# A Minibinder Interface on a Bacillales Carrier Domain

The surface covered by the binder is a largely helical face of a carrier domain-containing protein from Bacillales. Aliphatic side chains line its middle, loops run alongside, and acidic residues lie around its edge. The binder is a helical minibinder of 93 residues. All structures and outcomes here are computed by structure prediction, and none has been measured in the laboratory.

Target sequence: MKIDDIESLEEYLKKTINHILERSLENTGYQNLTSDGLDSLMIVSLVVTLEEDLGISFSDDHLMIDNFDNIDNIIKVLINYYGVLNLNEI

Starting binder sequence: NKEEEEEEEEEEEEEEERMERIIRRAIRLFIIFLIRYYGISSDELKEILESIDDLDTEEIIKILKNLLGEDEILRELYDRLLEFLDEIRKRYQ

Predicted structure:
Amino acid sequence: MKIDDIESLEEYLKKTINHILERSLENTGYQNLTSDGLDSLMIVSLVVTLEEDLGISFSDDHLMIDNFDNIDNIIKVLINYYGVLNLNEI
Amino acid sequence: NKEEEEEEEEEEEEEEERMERIIRRAIRLFIIFLIRYYGISSDELKEILESIDDLDTEEIIKILKNLLGEDEILRELYDRLLEFLDEIRKRYQ
Repeated sequence: MKIDDIESLEEYLKKTINHILERSLENTGYQNLTSDGLDSLMIVSLVVTLEEDLGISFSDDHLMIDNFDNIDNIIKVLINYYGVLNLNEI
Repeated sequence: NKEEEEEEEEEEEEEEERMERIIRRAIRLFIIFLIRYYGISSDELKEILESIDDLDTEEIIKILKNLLGEDEILRELYDRLLEFLDEIRKRYQ
């Protein structure tokens, strides 16, 4: 899967999260991941998966549950700190 | 032939090293989250984090079993970690 815009990144993240949870969330679930069952060990699984698939290495400072509370926060961290998508290229 | 055997051995070693780095990364993240969100503050866990690249992963797993094994909730987290590590190993077989 080629990830070259925010929509494709969001779709990739939804598929990855659903795989880890072993179920598909409703749209409101992606805005409240930890309330909908994403726990700390699932976040470990998500982080490892993202690092391998995207070729990044999360800083310990970004490994907070708050960054994984919803899909928008995950996207912001990936774009702003790890250059995923190369938006604005800087 | 010899060049093909050497190339295949290098590829197998690179995959094994990659798998080991992913396993160590998963263990490191698990320990970070144990400390931050389950309130398990231990000099042993902090020493593991500082030396994760130098310790044998089987030794780390044994230490975690001893630290977590008597509490029902923590043992469940340990068992789930082992399941995730096993999934990683299966990807590289």

At the outset, binder helix 1 lays L29 and F33 against a hydrophobic patch formed by target I43, V44, V47 and L63. Binder R18, R25 and R28 form salt bridges with target E52, E51 and D60, respectively. From helix 4, R80 pairs with target D39, and F84 rests on target S45 and V48. Mutations always refer to the binder, and each variant is compared with the working design, the best obtained up to that point.

## 1. R36Q and E87D

The binder is altered by R36Q and E87D, and its predicted grip on the target tightens. On helix 1, R36 hydrogen-bonds to the backbone of target D60 and L63, whereas Q36 engages that of target L63 and I65. Glutamine's shorter, neutral side chain can both donate and accept hydrogen bonds, which may suit this loop edge. Position 87, on helix 4, makes no lasting contact, so R36Q is the likelier cause, although it is not tested alone. Both mutations enter the working design.

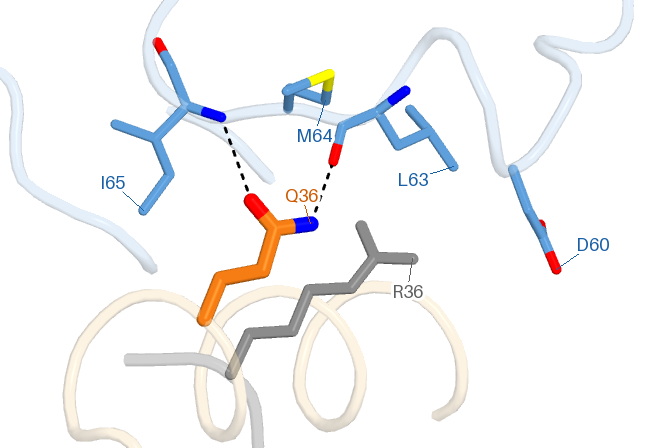
R36Q beside target D60, L63, M64 and I65, with the old side chain in gray, the new one in orange and target residues in blue. Here and below, any dashes link polar atoms that lie close in one sampled model; a bond that most other predictions lack is treated as absent in the text.

## 2. F33A and L77E

With F33A and L77E introduced, predicted affinity falls sharply. F33 lies against target I43, V44, L63 and I65, but alanine only grazes target S40. On helix 4, E77 brings a negative charge close to target D39. Lost hydrophobic burial and charge repulsion could both contribute, and neither mutation is kept.

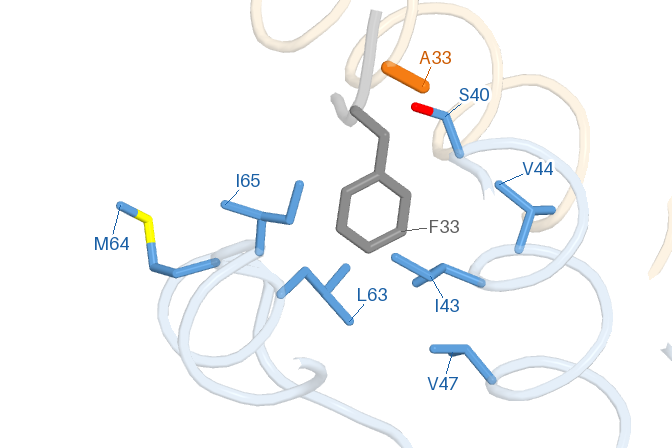
F33A with target S40, I43, V44, L63 and I65.

## 3. L29V and F33L

With L29V and F33L in place, the binder is predicted to roughly match the working design. V29 still meets target V44, V47 and L63, while L33 retains only target I43. Binder F30 gains contact with target L41 and V44, and binder I32 with target D60, perhaps compensating for the smaller side chains. The working design is unchanged.

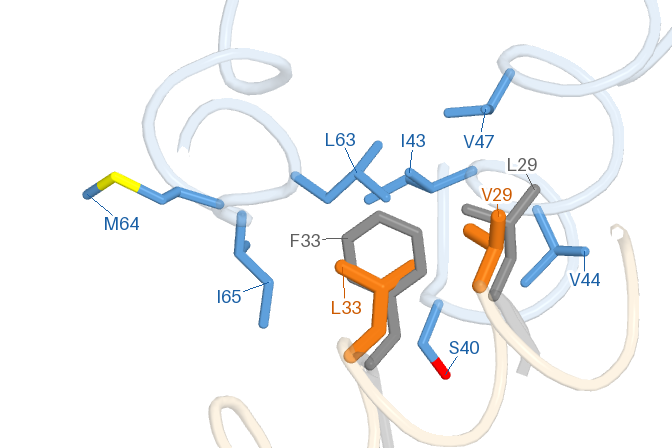
F33L and L29V with target I43, V44, V47 and L63.

## 4. I22K and I63L

Introducing I22K and I63L is expected to raise binding. On helix 1, I22 merely rests against target E52, whereas lysine forms a salt bridge with it, a better chemical match, as binder R18 loses its own. Binder position 63, on helix 3, has no stable target contact. F33 also gains target M64 and F68 while releasing V44, so the benefit may partly reflect a reseated interface. Both mutations are carried forward.

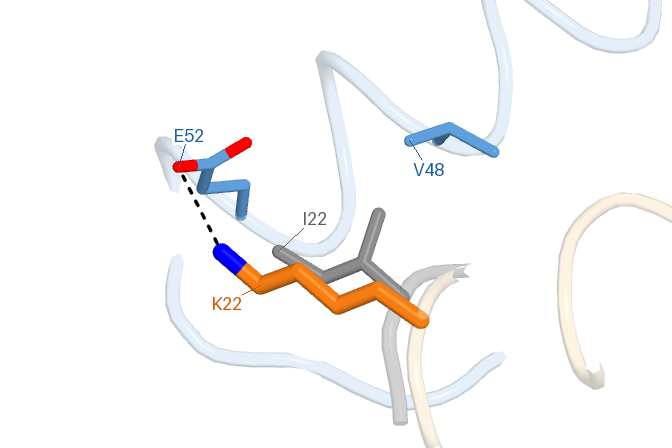
I22K with target V48 and E52.

## 5. L29T, F30W and F33L

Together, L29T, F30W and F33L are a large predicted loss for binding. T29 keeps the partners of leucine but places a hydroxyl among nonpolar groups. W30 settles on target L41 and V44, while L33 gives up target V47, L63, I65 and F68. Leucine at 33 was tolerated in variant 3, so the loss may reflect its new companions or the broader phenylalanine contacts it now replaces. The variant is set aside.

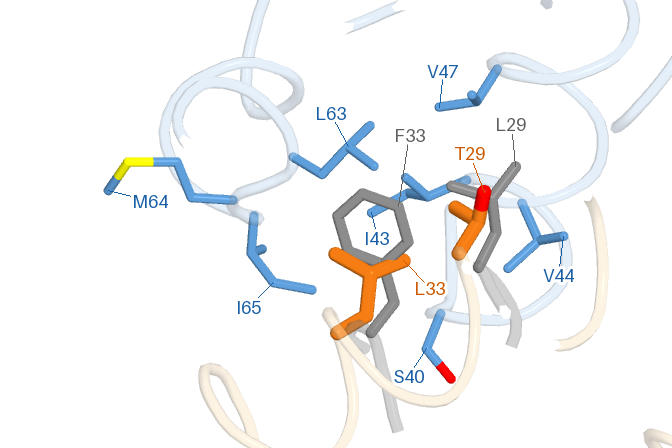
F33L and L29T with target I43, V44, V47, L63, M64 and I65.

## 6. E13G, I61L and L81F

The binder receives E13G, I61L and L81F, and its modelled hold on the target strengthens. Positions 13 and 61, on helices 1 and 3, lack persistent target contacts. On helix 4, L81 scarcely reaches target L41, but the larger phenylalanine packs against it. Binder F84 gains target L41 and V44, and F33 recovers target V44. A more continuous hydrophobic layer plausibly explains the improvement, though L81F is not isolated. All three mutations are retained.

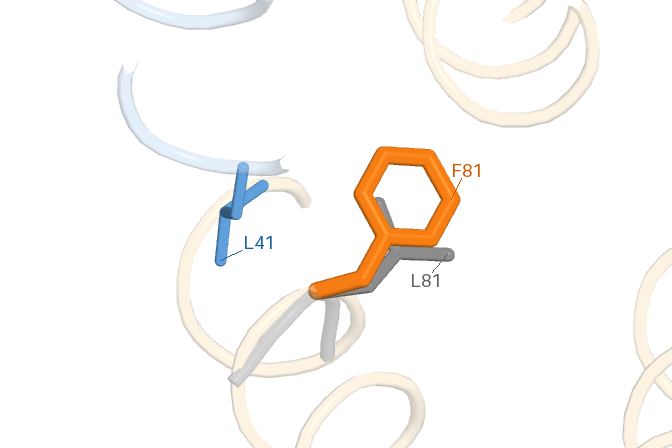
L81F with target L41.

## 7. F33L and Y37E

Once F33L and Y37E are introduced, computed affinity drops steeply. F33 now spans target I43, V44, V47, L63, M64, I65 and F68, whereas leucine reaches only S40 and I43. One helical turn along, Y37 covers target D39, S40 and I65. Glutamate keeps the I65 contact and hydrogen-bonds to S40, but seems a poor substitute for a ring beside acidic D39. Neither mutation is adopted.

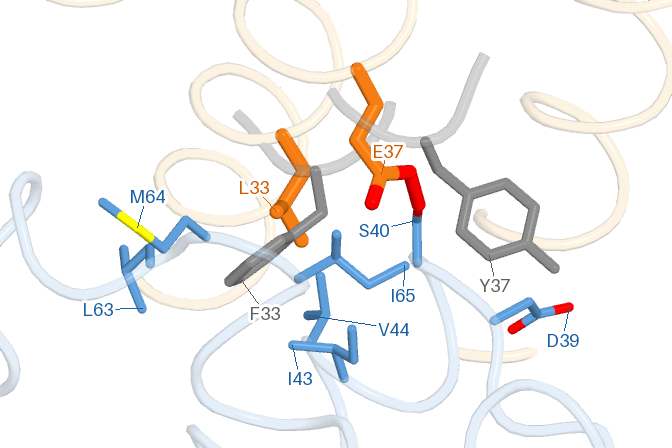
F33L and Y37E with target D39, S40, I43, L63 and I65.

## 8. F33I, Y37T and R91F

Carrying F33I, Y37T and R91F, the binder is predicted to fall far short of the working design. I33 touches only target V44, and T37 just brushes target S40, suggesting that these short, branched side chains lack the necessary reach. On helix 4, F91 forfeits the salt bridge that R91 makes with target E52. Binder Q36 also loses its backbone hydrogen bonds. The variant is discarded.

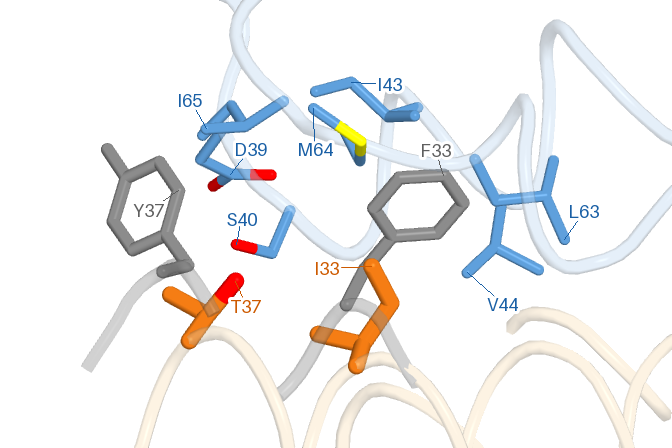
F33I and Y37T with target D39, S40, I43, V44 and I65.

## 9. R28H and L77I

Introducing R28H and L77I is expected to lower binding. On helix 1, the salt bridge from R28 to target D60 becomes a hydrogen bond from histidine, which is shorter and mostly uncharged at neutral pH. Position 77 remains marginal to the interface with either residue, so the lost charge pair is the more probable cause. The working design stands.

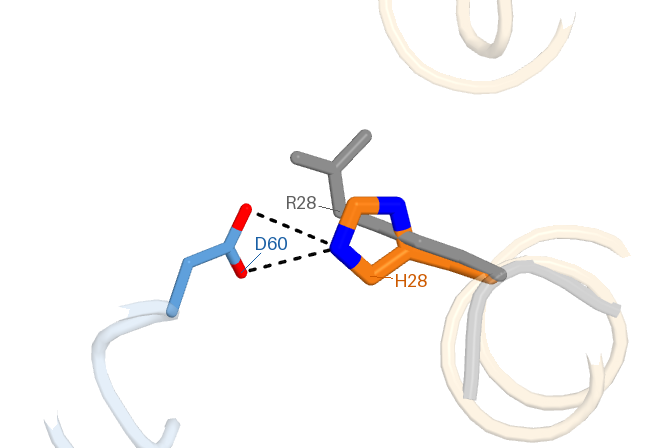
R28H with target D60.

## 10. L29F and F84M

The pairing of L29F and F84M is a substantial loss for predicted binding. F29 adds target V48 and E51 to its contacts, but neighbouring F33 loses target V47, M64 and F68, as though the added bulk displaces it. M84 keeps target V44 and S45 while releasing L41 and V48. More contact at one position may thus cost contact at another. Both mutations are dropped.

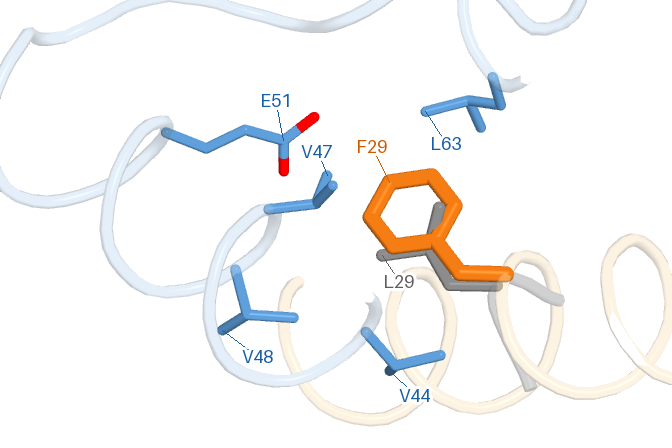
L29F with target V44, V47, V48, E51 and L63.

## 11. F33Y and Y37E

The binder is modified by F33Y and Y37E, and its predicted grip loosens greatly. Y33 preserves much of the ring packing and hydrogen-bonds to the backbone of target L63, but loses target V47, M64 and F68. Binder Q36 loses its bonds to that same loop, possibly through competition with the new hydroxyl. E37 behaves as in variant 7 and could itself account for much of the decline. Neither change is kept.

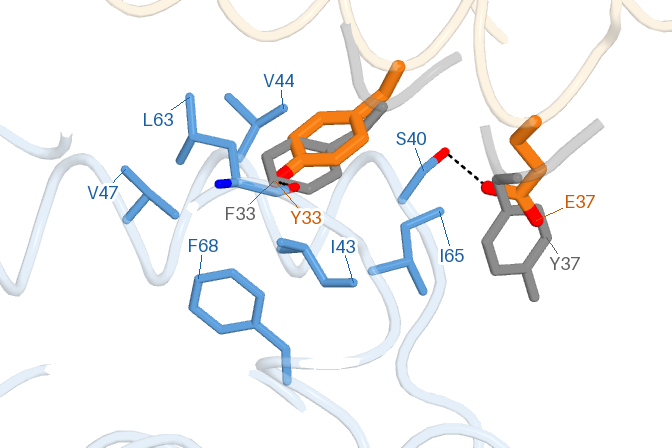
F33Y and Y37E with target S40, I43, V44, L63, I65 and F68.

## 12. F33Q and Y37N

With F33Q and Y37N introduced, modelled affinity falls markedly. Both amides hydrogen-bond to target S40, and Q33 also bonds to the backbone of target L63. The hydrophobic packing of both rings disappears, along with the backbone bonds of binder Q36. The new polar contacts apparently cannot repay the lost burial, and the working design is retained.

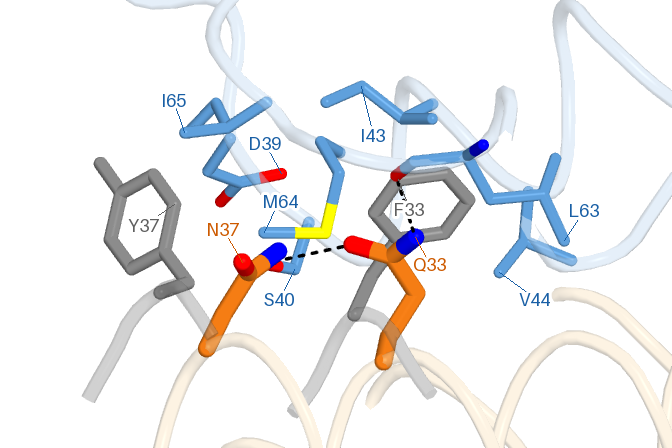
F33Q and Y37N with target D39, S40, I43, L63 and I65.

## 13. R80Q and F81L

With R80Q and F81L in place, the binder is predicted to underperform the working design by a wide margin. R80 both pairs with target D39 and lies along target L41, whereas glutamine loses the salt bridge and hardly meets L41. Restoring L81 weakens that packing further, and binder F84 loses target V44 and V48. Helix 4 seems to lose electrostatic and hydrophobic support together, so the variant is not taken forward.

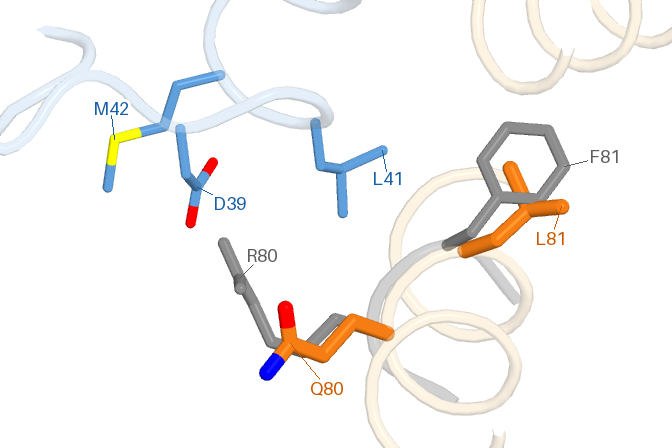
R80Q and F81L with target D39, L41 and M42.

## 14. K22L, R25H and F33H

Introducing K22L, R25H and F33H is expected to reduce binding severely. K22 by now only skims target E52, and leucine instead meets target V48. H25 hydrogen-bonds to target E51, replacing arginine's salt bridge and losing its bond to the backbone of target F58. H33 contacts target S40 rather than the hydrophobic patch, suggesting that a small polar ring cannot replace phenylalanine. The effects cannot be separated, and none of the mutations is kept.

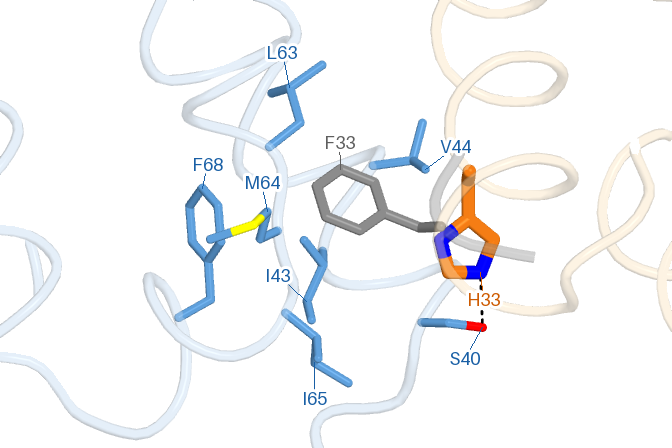
F33H with target S40, I43, V44, L63, M64, I65 and F68.

## 15. L34F and F84Q

Combined, L34F and F84Q are a heavy loss for computed binding. Position 34, on helix 1, only grazes target S40 with either side chain. F84 covers target L41, V44, S45 and V48, whereas glutamine offers hydrogen bonds to S45 and the L41 backbone. As in variant 10, removal of this ring accompanies a large decline, suggesting that its broad nonpolar face matters. The working design stays as it is.

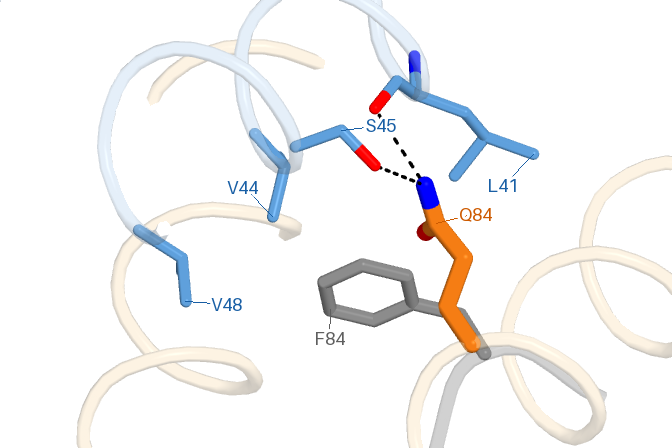
F84Q with target L41, V44, S45 and V48.

## 16. E16R, L29V and Q36A

The binder takes on E16R, L29V and Q36A, and its predicted hold weakens greatly. Position 16, on helix 1, has no steady partner before or after. V29 loses target L63, while A36 abandons both the backbone hydrogen bonds and the packing on target M64 and I65. Since valine at 29 was tolerated in variant 3, Q36A is the stronger suspect, although the background differs. The variant is not adopted.

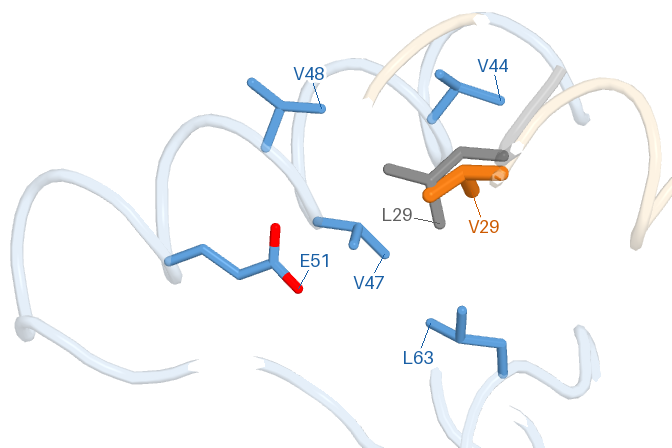
L29V with target V44, V47, V48, E51 and L63.

## 17. L29I and L34M

With L29I and L34M introduced, predicted affinity declines. I29 keeps target V44 and V47 but misses L63, perhaps because its branch lies closer to the backbone. M34 loses an already faint contact with target S40, and binder F84 releases target L41 and V44. These losses appear to outweigh new contacts from binder I32, Y37 and Y38, and neither mutation is retained.

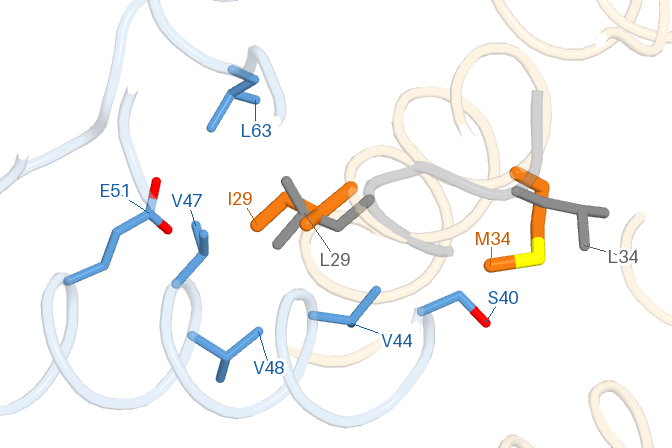
L29I and L34M with target S40, V44, V47 and L63.

## The resulting design and what the target favors

The best design overall is variant 6, which carries E13G, I22K, R36Q, I61L, I63L, L81F and E87D. It is predicted to bind far better than the starting design, with a confidently modelled interface.

Final binder sequence: NKEEEEEEEEEEGEEEERMERKIRRAIRLFIIFLIQYYGISSDELKEILESIDDLDTEEILKLLKNLLGEDEILRELYDRFLEFLDDIRKRYQ

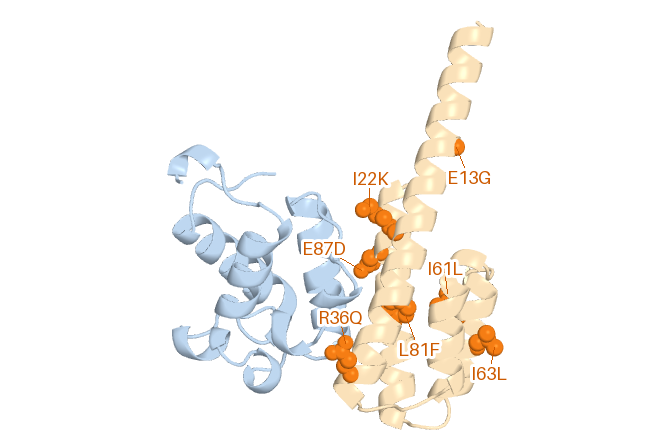
The final complex, with the target in pale blue, the binder in pale orange and side chains that differ from the start as orange spheres.

The predictions favor a hydrophobic centre supplied by both contacting helices. On helix 1, F33 spans the patch between target I43 and the L63–F68 region, supported by L29, I32 and Y37. On helix 4, F81 covers target L41, and F84 extends from there to V48. Around this centre, Q36 hydrogen-bonds to the backbone of target L63 and I65, and binder R25, R28, R80 and R91 pair with target E51, D60, D39 and E52, respectively.

The predictions disfavor small or polar replacements for the rings at binder positions 33, 37 and 84, extra bulk at 29, removal of the interfacial arginines, and negative charge near target D39. These preferences are inferred from combined mutations and can depend on context, as the early tolerance of V29 with L33 shows. Overall, the models favor broad aromatic packing, glutamine against the loop backbone, and long, positively charged side chains along the acidic rim.